The target is the CRISPR-associated endoribonuclease Cas6 from unclassified Lachnospiraceae.

Target sequence, possibly a single domain of the protein: MNIYEMICRIYILRDIPIPLIYGELNKFIDGYLAQNEQFNEFHRRKSLKGYNFDLPIKIEKGMKAYKHDQIYQFRVRTVDKELLSYLMDGLADYRTDAIKGLTRTVKQIPRKQIASVYSLTPVVLKNDKGYWRDCMSFEDFERELASSLCHQYEEYTGDKIAENTMFYHQLELKSKCAVGVSYKGITLLGDKLSMQVSDDENAQKVMYFALANGMGTMGARGLGFLGYRFV

Starting nanobody, numbered sequentially along the chain: QVQLQESGGGLVQAGGSLRLSCAASGNISTGSLMGWYRQAPGKEREFVAGIRHHITAYADSVKGRFTISRDNAKNTVYLQMNSLKPEDTAVYYCAALLLRIKRNYWGQGTQVTVSS

The two are predicted to dock like this:
Amino acid sequence: MNIYEMICRIYILRDIPIPLIYGELNKFIDGYLAQNEQFNEFHRRKSLKGYNFDLPIKIEKGMKAYKHDQIYQFRVRTVDKELLSYLMDGLADYRTDAIKGLTRTVKQIPRKQIASVYSLTPVVLKNDKGYWRDCMSFEDFERELASSLCHQYEEYTGDKIAENTMFYHQLELKSKCAVGVSYKGITLLGDKLSMQVSDDENAQKVMYFALANGMGTMGARGLGFLGYRFV
Amino acid sequence: QVQLQESGGGLVQAGGSLRLSCAASGNISTGSLMGWYRQAPGKEREFVAGIRHHITAYADSVKGRFTISRDNAKNTVYLQMNSLKPEDTAVYYCAALLLRIKRNYWGQGTQVTVSS
Repeated sequence: MNIYEMICRIYILRDIPIPLIYGELNKFIDGYLAQNEQFNEFHRRKSLKGYNFDLPIKIEKGMKAYKHDQIYQFRVRTVDKELLSYLMDGLADYRTDAIKGLTRTVKQIPRKQIASVYSLTPVVLKNDKGYWRDCMSFEDFERELASSLCHQYEEYTGDKIAENTMFYHQLELKSKCAVGVSYKGITLLGDKLSMQVSDDENAQKVMYFALANGMGTMGARGLGFLGYRFV
Repeated sequence: QVQLQESGGGLVQAGGSLRLSCAASGNISTGSLMGWYRQAPGKEREFVAGIRHHITAYADSVKGRFTISRDNAKNTVYLQMNSLKPEDTAVYYCAALLLRIKRNYWGQGTQVTVSS
């Protein structure tokens, strides 16, 4: 399993307020992907796995909008060579009313021991009872997070991970309350967090996959995108 | 190039089972989207089931009754159809999407007829 990071440069066709960037970026990528009817039919039922993206890099402190006629860049990560090839072939030529693709480059993320990870976009862990602070303990949240990491790896790879795998030695919440993300007319609630990653072999496999998949259940929407440090 | 050949269709009584096979020739990977579609007389072709990597998806009308699987060594995709109903009567098509080369492939179809 190798992680590919594609750096996409985009041209902004009209001002996009910061709170609306998730919607516009998802519309841009999903609009491109949906041009193949078989692909769209399948992934409408099952969101992409082993795939995530971050927000376009802010060029100024205190920035309130991505400005029209300016160029920005964002990152796409995936373990999926078929998806990477499709994105590489046509995303740079695709446009919406707000975003036009320009260029893209790709590199691999090295297979090295991970010391820590930290969320660059909020981690959203969806469940039937709502946002975790309103319905479960921190210990229950930790179990759900670990279960989510394990199950998403197993679902993608078909490999099994030991049920009691210790993924991290320390989890730190970087936000005191829910972090809101505007998405399709609703507000998703997530968290900013960091982890000191265990050196356990299974933890390392799962966490490496998470660099591309994202942490939480909304990775395909650009949530739970991880920064990392190697040992 | 990819060629797809379906087999395993036939006549079966309601409540019965059938197993469809789709043999693929050519370079197919686990990253390729393989699936089954069906078309009843006078109706549009509709999605039945798909598999990509180890992830499977099903139309609501067949969930819990049909199972898609793949044998990578034999380059073959299967559709196990249990608890068949007359409304499952259709021509079943195997489909493959090789996203890397933007190519969609279809088999010729196999008839499934479910009698009451």

Every structure and binding outcome here comes from prediction rather than measurement.

## Variant 1: R52T and H54Y

R52T with H54Y, in brief: predicted binding falls sharply. In the starting design, which is the baseline, binder R52 in CDR2 lies against target F42 and forms a salt bridge with target D80. Binder H54 hydrogen-bonds to the backbone of target Y156 and T157 and rests against T157 and G158.

The variant cannot be placed reliably on the target, so there are no new contacts to compare. Threonine has neither arginine's reach nor its charge, and tyrosine cannot reproduce histidine's hydrogen-bond geometry. Either change could be responsible, and neither is kept.

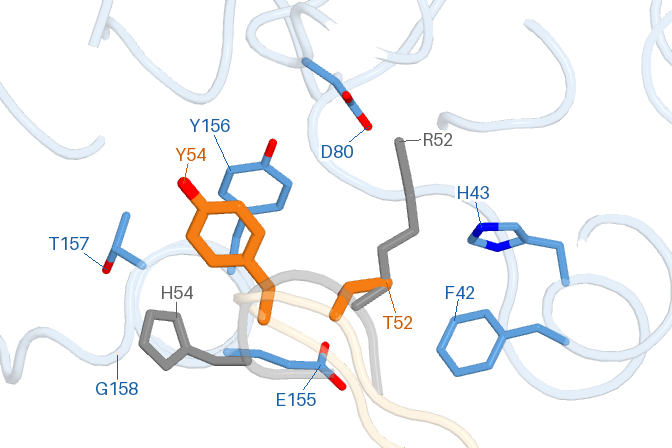
H54Y and R52T, laid onto the baseline pose near target F42, D80, Y156 and T157, with old side chains in gray, new ones in orange and target residues in blue. The close-ups each come from a single predicted structure, whose polar contacts are dashed; only those that persist from model to model count as bonds in the text.

## Variant 2: G31S and N104Q

G31S with N104Q weakens predicted binding. Binder N104 in CDR3 hydrogen-bonds to target N36 and sits against target Q38. Glutamine keeps the Q38 contact but loses the bond, perhaps because its extra carbon carries the amide too far.

In CDR1, serine at position 31 contacts target E82, which glycine only grazed. Binder R52, L99 and R100 also gain contacts, with target F39, N36 and E82 respectively. The added packing does not rescue the pair, and the baseline stands.

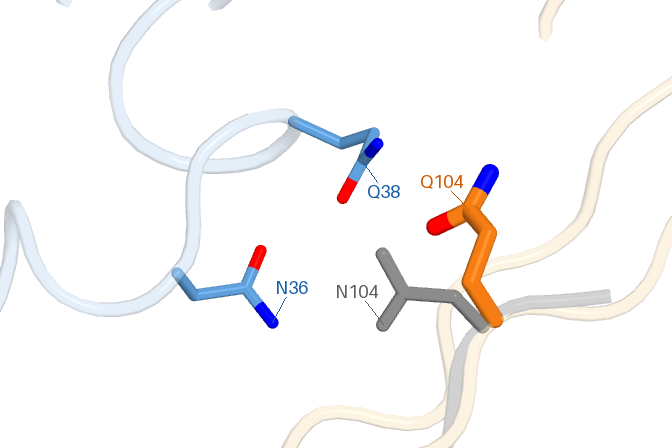
N104Q beside target N36 and Q38.

## Variant 3: A57T and R100F

Against the baseline, the A57T/R100F variant is predicted to be much the weaker binder. Binder A57 in CDR2 lies against target F42 and R45. Threonine keeps these contacts and adds target K46, while nearby binder I55 loses touch with target E155. In CDR3, phenylalanine at position 100 still meets target S85, but the backbone hydrogen bond that R100 made to target E82 is gone.

A branched residue may crowd position 57, or a rigid ring may suit position 100 poorly, but these modest contact changes do not explain so large a drop. Both replacements are set aside.

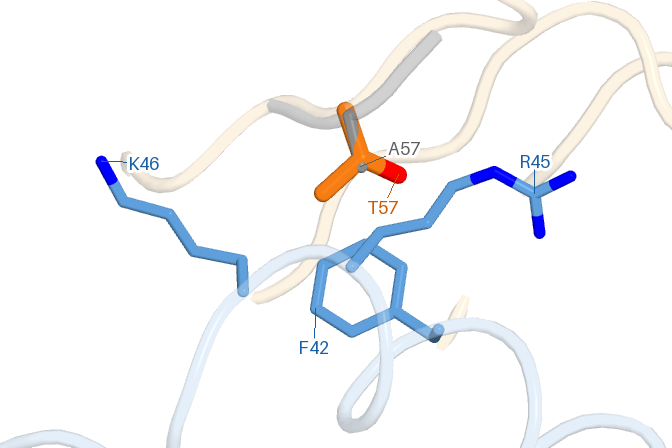
A57T with target F42, R45 and K46.

## Variant 4: L33S and L99I

The L33S/L99I variant is a far weaker binder than the baseline in the prediction. Binder L33 in CDR1 covers target Q38 and F42, whereas serine reaches only Q38. Binder L99 in CDR3 fits against target F39, E82 and Y86, with a backbone hydrogen bond to E82. Isoleucine, which branches closer to the backbone, loses both F39 and that bond.

Each replacement thus withdraws a nonpolar contact from a target phenylalanine, a plausible cause of the decline. CDR2 changes too: H53 loses its hydrogen bonds to target D80 and Y156, and I55 trades target K46 for S47. Binder R52 gains target F39 and a salt bridge to E82, evidently too little to compensate. The baseline is unchanged.

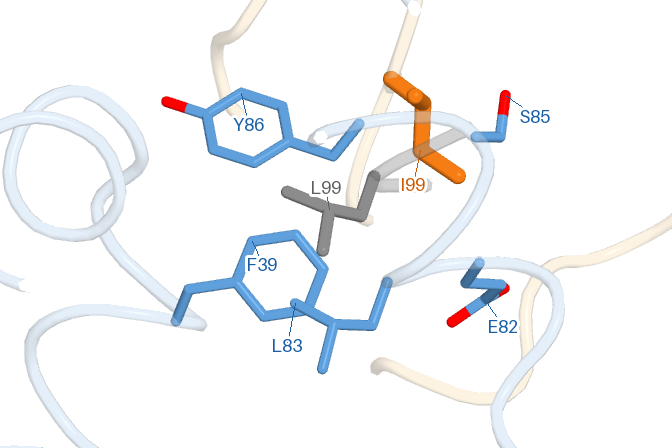
L99I among target F39, E82, L83, S85 and Y86.

## Variant 5: R52P and L99R

My expectation from the modelling is that R52P with L99R greatly weakens binding. No dependable binding arrangement emerges. Proline cannot replace the arginine's contacts with target F42 and D80, and it restricts the CDR2 backbone. Arginine at binder position 99 might pair with target E82, but it also brings a charge to the aromatic surface of F39 and Y86 that leucine covered. The two effects cannot be separated, and both replacements are dropped.

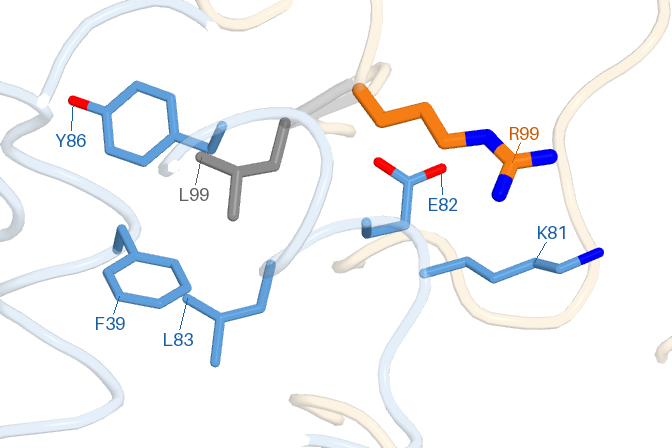
L99R, laid onto the baseline pose near target F39, E82 and Y86.

## Variant 6: I55A and L99Y

Judged against the baseline, the computed effect of I55A with L99Y is a reduction in binding. Binder I55 in CDR2 spans target F42, K46, K49 and E155. Alanine retains only K46, giving up the nonpolar contact with F42.

Tyrosine at binder position 99 keeps target F39 and E82, reaches L83 and hydrogen-bonds to H43, but loses Y86 and the backbone bond to E82. Binder L97 also picks up target Q38. The likely reading is that these new contacts are worth less than those surrendered, so the baseline stays.

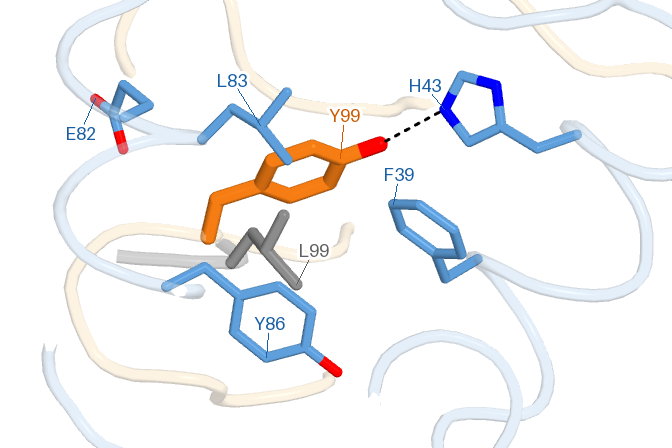
L99Y with target F39, H43, E82, L83 and Y86.

## Variant 7: A57Y and Y58K

In short, A57Y with Y58K sends predicted binding steeply downward. The variant has no trustworthy placement on the target. Binder A57 is already close to target F42 and R45, so a tyrosine may not fit. Its CDR2 neighbour Y58 only brushes target R45, and lysine would put a positive charge near that arginine.

Both enlargements of position 57 fare badly, which suggests limited room, although each comes with another replacement. Neither change is carried forward.

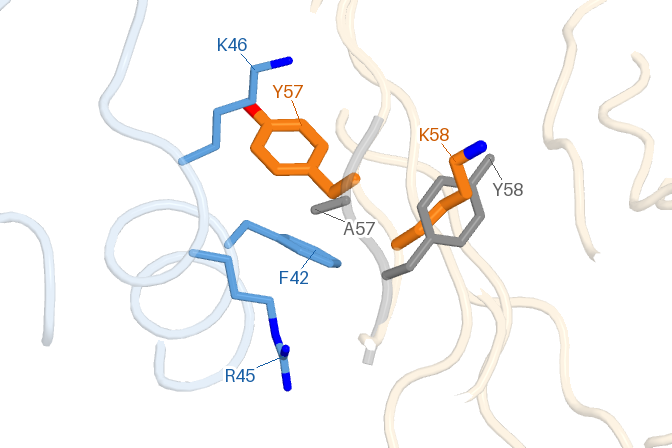
A57Y and Y58K near target F42, R45 and K46.

## Variant 8: S29N and K102F

S29N with K102F has little effect on predicted binding. Binder position 29 in CDR1 only grazes target E82 with either residue. In CDR3, K102 lies against target Y86 and D89 and forms a salt bridge with D89. Phenylalanine gives up D89, keeps Y86 and adds target Q35 and N36, while binder R100 moves from target S85 to E82.

The salt bridge appears dispensable, possibly because the ring's packing makes up for it. With no clear gain, the starting design remains the baseline.

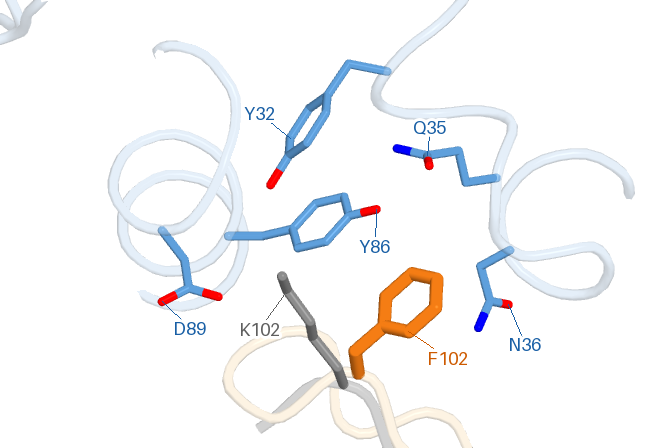
K102F among target Y32, Q35, N36, Y86 and D89.

## Variant 9: I51V and L97F

Compared with the baseline, the modelled I51V/L97F variant is probably the weaker binder. Binder position 51 in CDR2 has only marginal contact with target F42 before and after. Phenylalanine at position 97 in CDR3 meets target N36 and F39, just as leucine did, and binder R52 gains F39.

The contacts do not explain the decline. A poorer fit for the ring or reduced internal support for CDR2 are both possible. Neither replacement is retained.

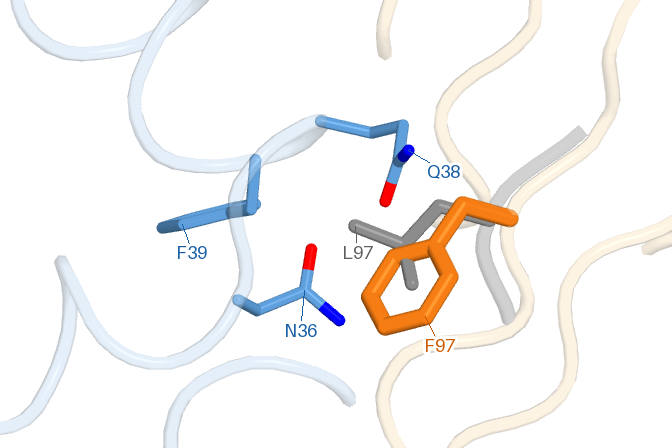
L97F beside target N36, Q38 and F39.

## Variant 10: L33I and R52G

The L33I/R52G variant is expected to bind far more weakly than the baseline. Its position on the target is unresolved. Glycine removes the whole side chain that linked binder position 52 to target F42 and D80, and isoleucine changes the shape that position 33 presents to target Q38 and F42.

Disturbing two contacts with F42 at once may be especially costly. The result also fits the earlier losses with short residues at position 52. The baseline holds.

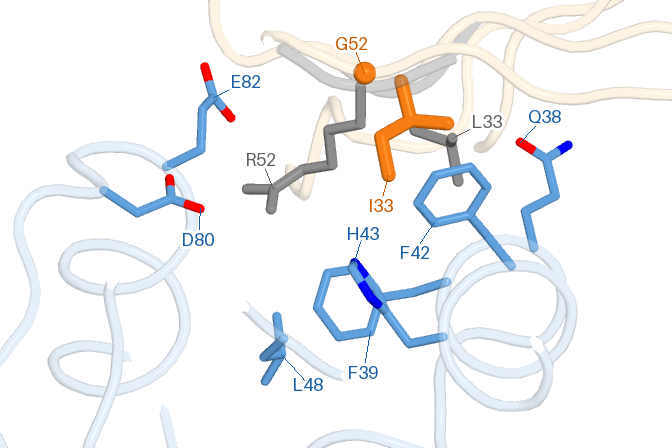
L33I and R52G, laid onto the baseline pose near target Q38, F39, F42 and D80.

## Variant 11: I55V and R100L

My reading of the prediction is that I55V with R100L strengthens binding. Valine at binder position 55 loses target K49 and E155 but keeps K46 and, unlike alanine, F42. Leucine at position 100 lies against target E82, replacing arginine's S85 contact and backbone bond to E82.

Elsewhere, binder S29 gains a hydrogen bond to target E82, framework Y37 meets target E41, and the A96 backbone bonds to target Q38. Binder H53 loses its bond to target Y156, and L99 its backbone bond to E82. The benefit may come from a small reseating of the binder, and it cannot be assigned to either replacement alone. Both are carried forward as the new baseline.

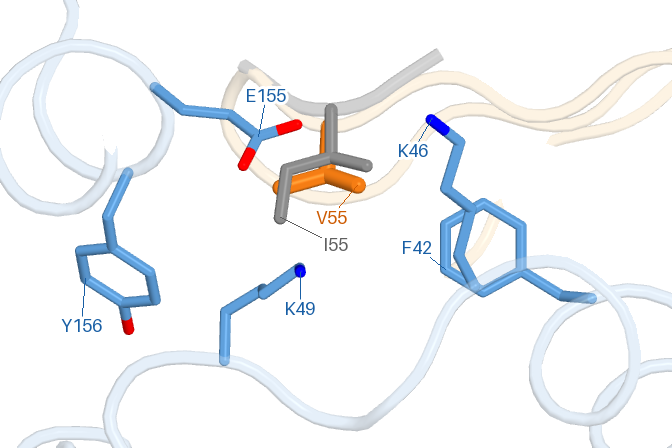
I55V with target F42, K46, K49, E155 and Y156.

## Variant 12: R52V and K102F

The modelled effect of R52V with K102F, relative to the new baseline, is a large reduction in binding. No convincing complex is found. Binder K102 now contacts only target Y86, and phenylalanine was tolerated at this position in variant 8, although on the earlier baseline.

Suspicion therefore falls mainly on R52V. Valine is nonpolar but probably too short to span target F42 and D80, and it cannot form the salt bridge. Both replacements are discarded.

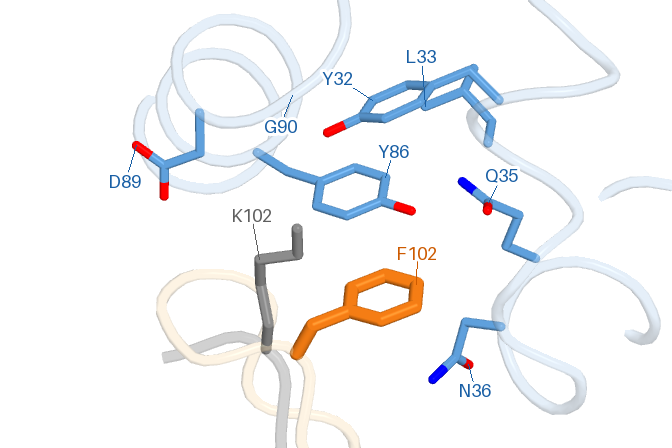
K102F near target Y32, Q35, N36, Y86 and D89.

## Variant 13: M34W and I101K

M34W with I101K, in summary: predicted binding goes down. Neither binder position, 34 in CDR1 or 101 in CDR3, touches the target consistently before or after, so the effect is presumably indirect. Methionine 34 typically points into the nanobody core, where tryptophan could displace its neighbours.

Binder A96 and L97 lose their backbone hydrogen bonds to target Q38, and Y37 loses target E41. Some older contacts return: binder H53 with target Y156, V55 with E155, and the K102 salt bridge with D89. This exchange suggests that the contacts around Q38 and E41 matter more. The baseline remains variant 11.

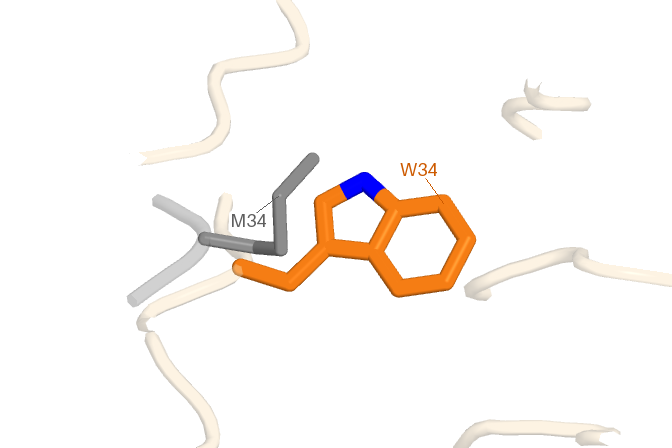
M34W, with no target residue close enough to be drawn.

## Variant 14: R52W and L98D

R52W with L98D improves predicted binding. Tryptophan at binder position 52 gives up the salt bridge but lies against target F42, D80, L83 and Y156. Its broad ring appears to fill a largely nonpolar space that arginine only partly used. Binder H53 regains its hydrogen bond to target Y156, and V55 adds E155 and Y156. Binder A57 loses target K46, and L100 loses E82.

In CDR3, L98 had no consistent target contact, and aspartate places a negative charge near target E82, which would ordinarily be unfavourable. Tryptophan is therefore the likelier source of the gain, though it is not tested alone. Both replacements enter the baseline.

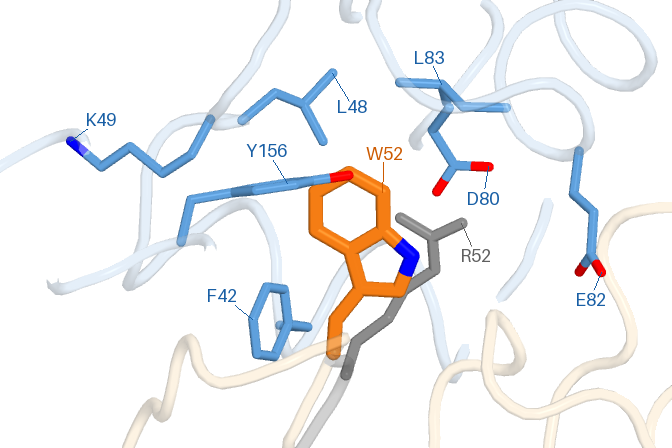
R52W among target F42, D80, E82, L83 and Y156.

## Variant 15: W52F and N104E

Set against the baseline, the W52F/N104E variant is predicted to bind much more weakly. The binder shifts on the target, and neither new residue makes a lasting contact. Position 52 loses target F42, D80, L83 and Y156, and position 104 loses N36 and Q38. The hydrogen bonds from binder S29 to target E82 and from the Y105 backbone to target Q38 also disappear, and binder D98 no longer sits near E82.

Phenylalanine may be too small to stand in for tryptophan. Glutamate is longer than asparagine and replaces its amide with a negative charge. Either could unsettle the complex, and neither is kept.

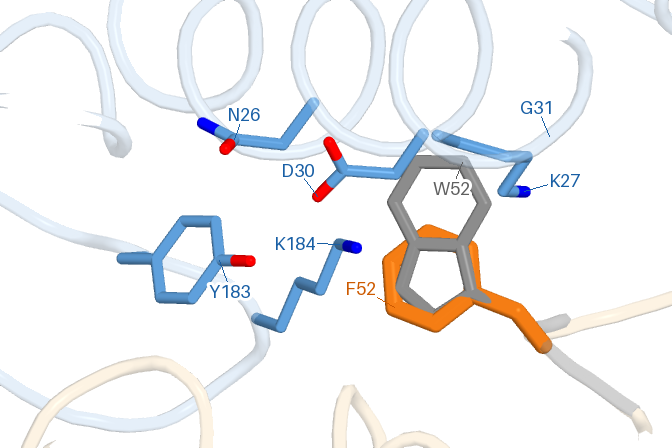
W52F, with the previous binder laid onto the new pose, near target N26, K27, D30, G31, Y183 and K184.

## The resulting design and what the target favors

The best design overall is variant 14, which carries R52W, I55V, L98D and R100L. It is predicted to bind far better than the starting nanobody, and its interface is modelled with confidence.

Final sequence: QVQLQESGGGLVQAGGSLRLSCAASGNISTGSLMGWYRQAPGKEREFVAGIWHHVTAYADSVKGRFTISRDNAKNTVYLQMNSLKPEDTAVYYCAALDLLIKRNYWGQGTQVTVSS

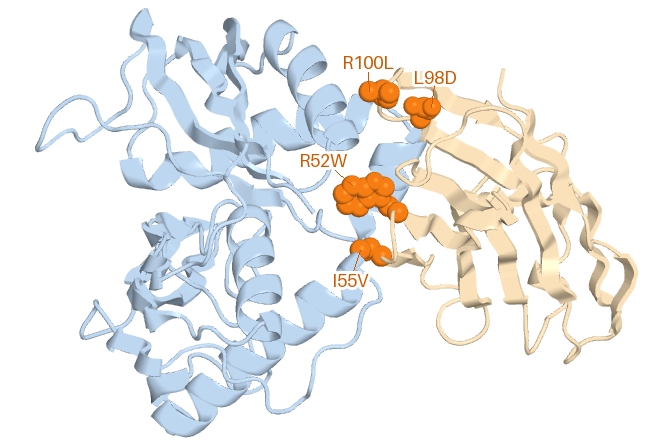
The whole final complex, with the target in pale blue, the binder in pale orange and the side chains that differ from the start as orange spheres.

The predictions favor a binder that covers the helix bearing target Q38, F39 and F42, along with neighbouring Y86 and Y156. Binder position 52 appears central. It wants a large side chain that reaches both F42 and D80: arginine serves, and tryptophan, which also reaches L83 and Y156, features in the best design. Around it, the favored residues are leucine at 33, valine at 55 and a small alanine at 57, all touching F42. Histidines at 53 and 54 supply hydrogen bonds to target D80, Y156 and the T157 backbone.

In CDR3, the predictions favor leucines at 97 and 99 against target F39, with L99 also covering Y86, and asparagine at 104 to bond with target N36. The backbone bonds from binder A96, L97 and Y105 to target Q38 look worth preserving, as do the framework contacts of Y37 and F47 around target E41. The starting salt bridges to target D80 and D89 appear expendable, and binder D98 is carried along without evidence that it helps.

The predictions argue against short residues or proline at binder position 52, extra bulk at 34, 57 or 97, longer polar residues at 104, and changes that uncover target F39 or F42. Because every replacement is tested in a pair, these preferences for single positions remain inferences.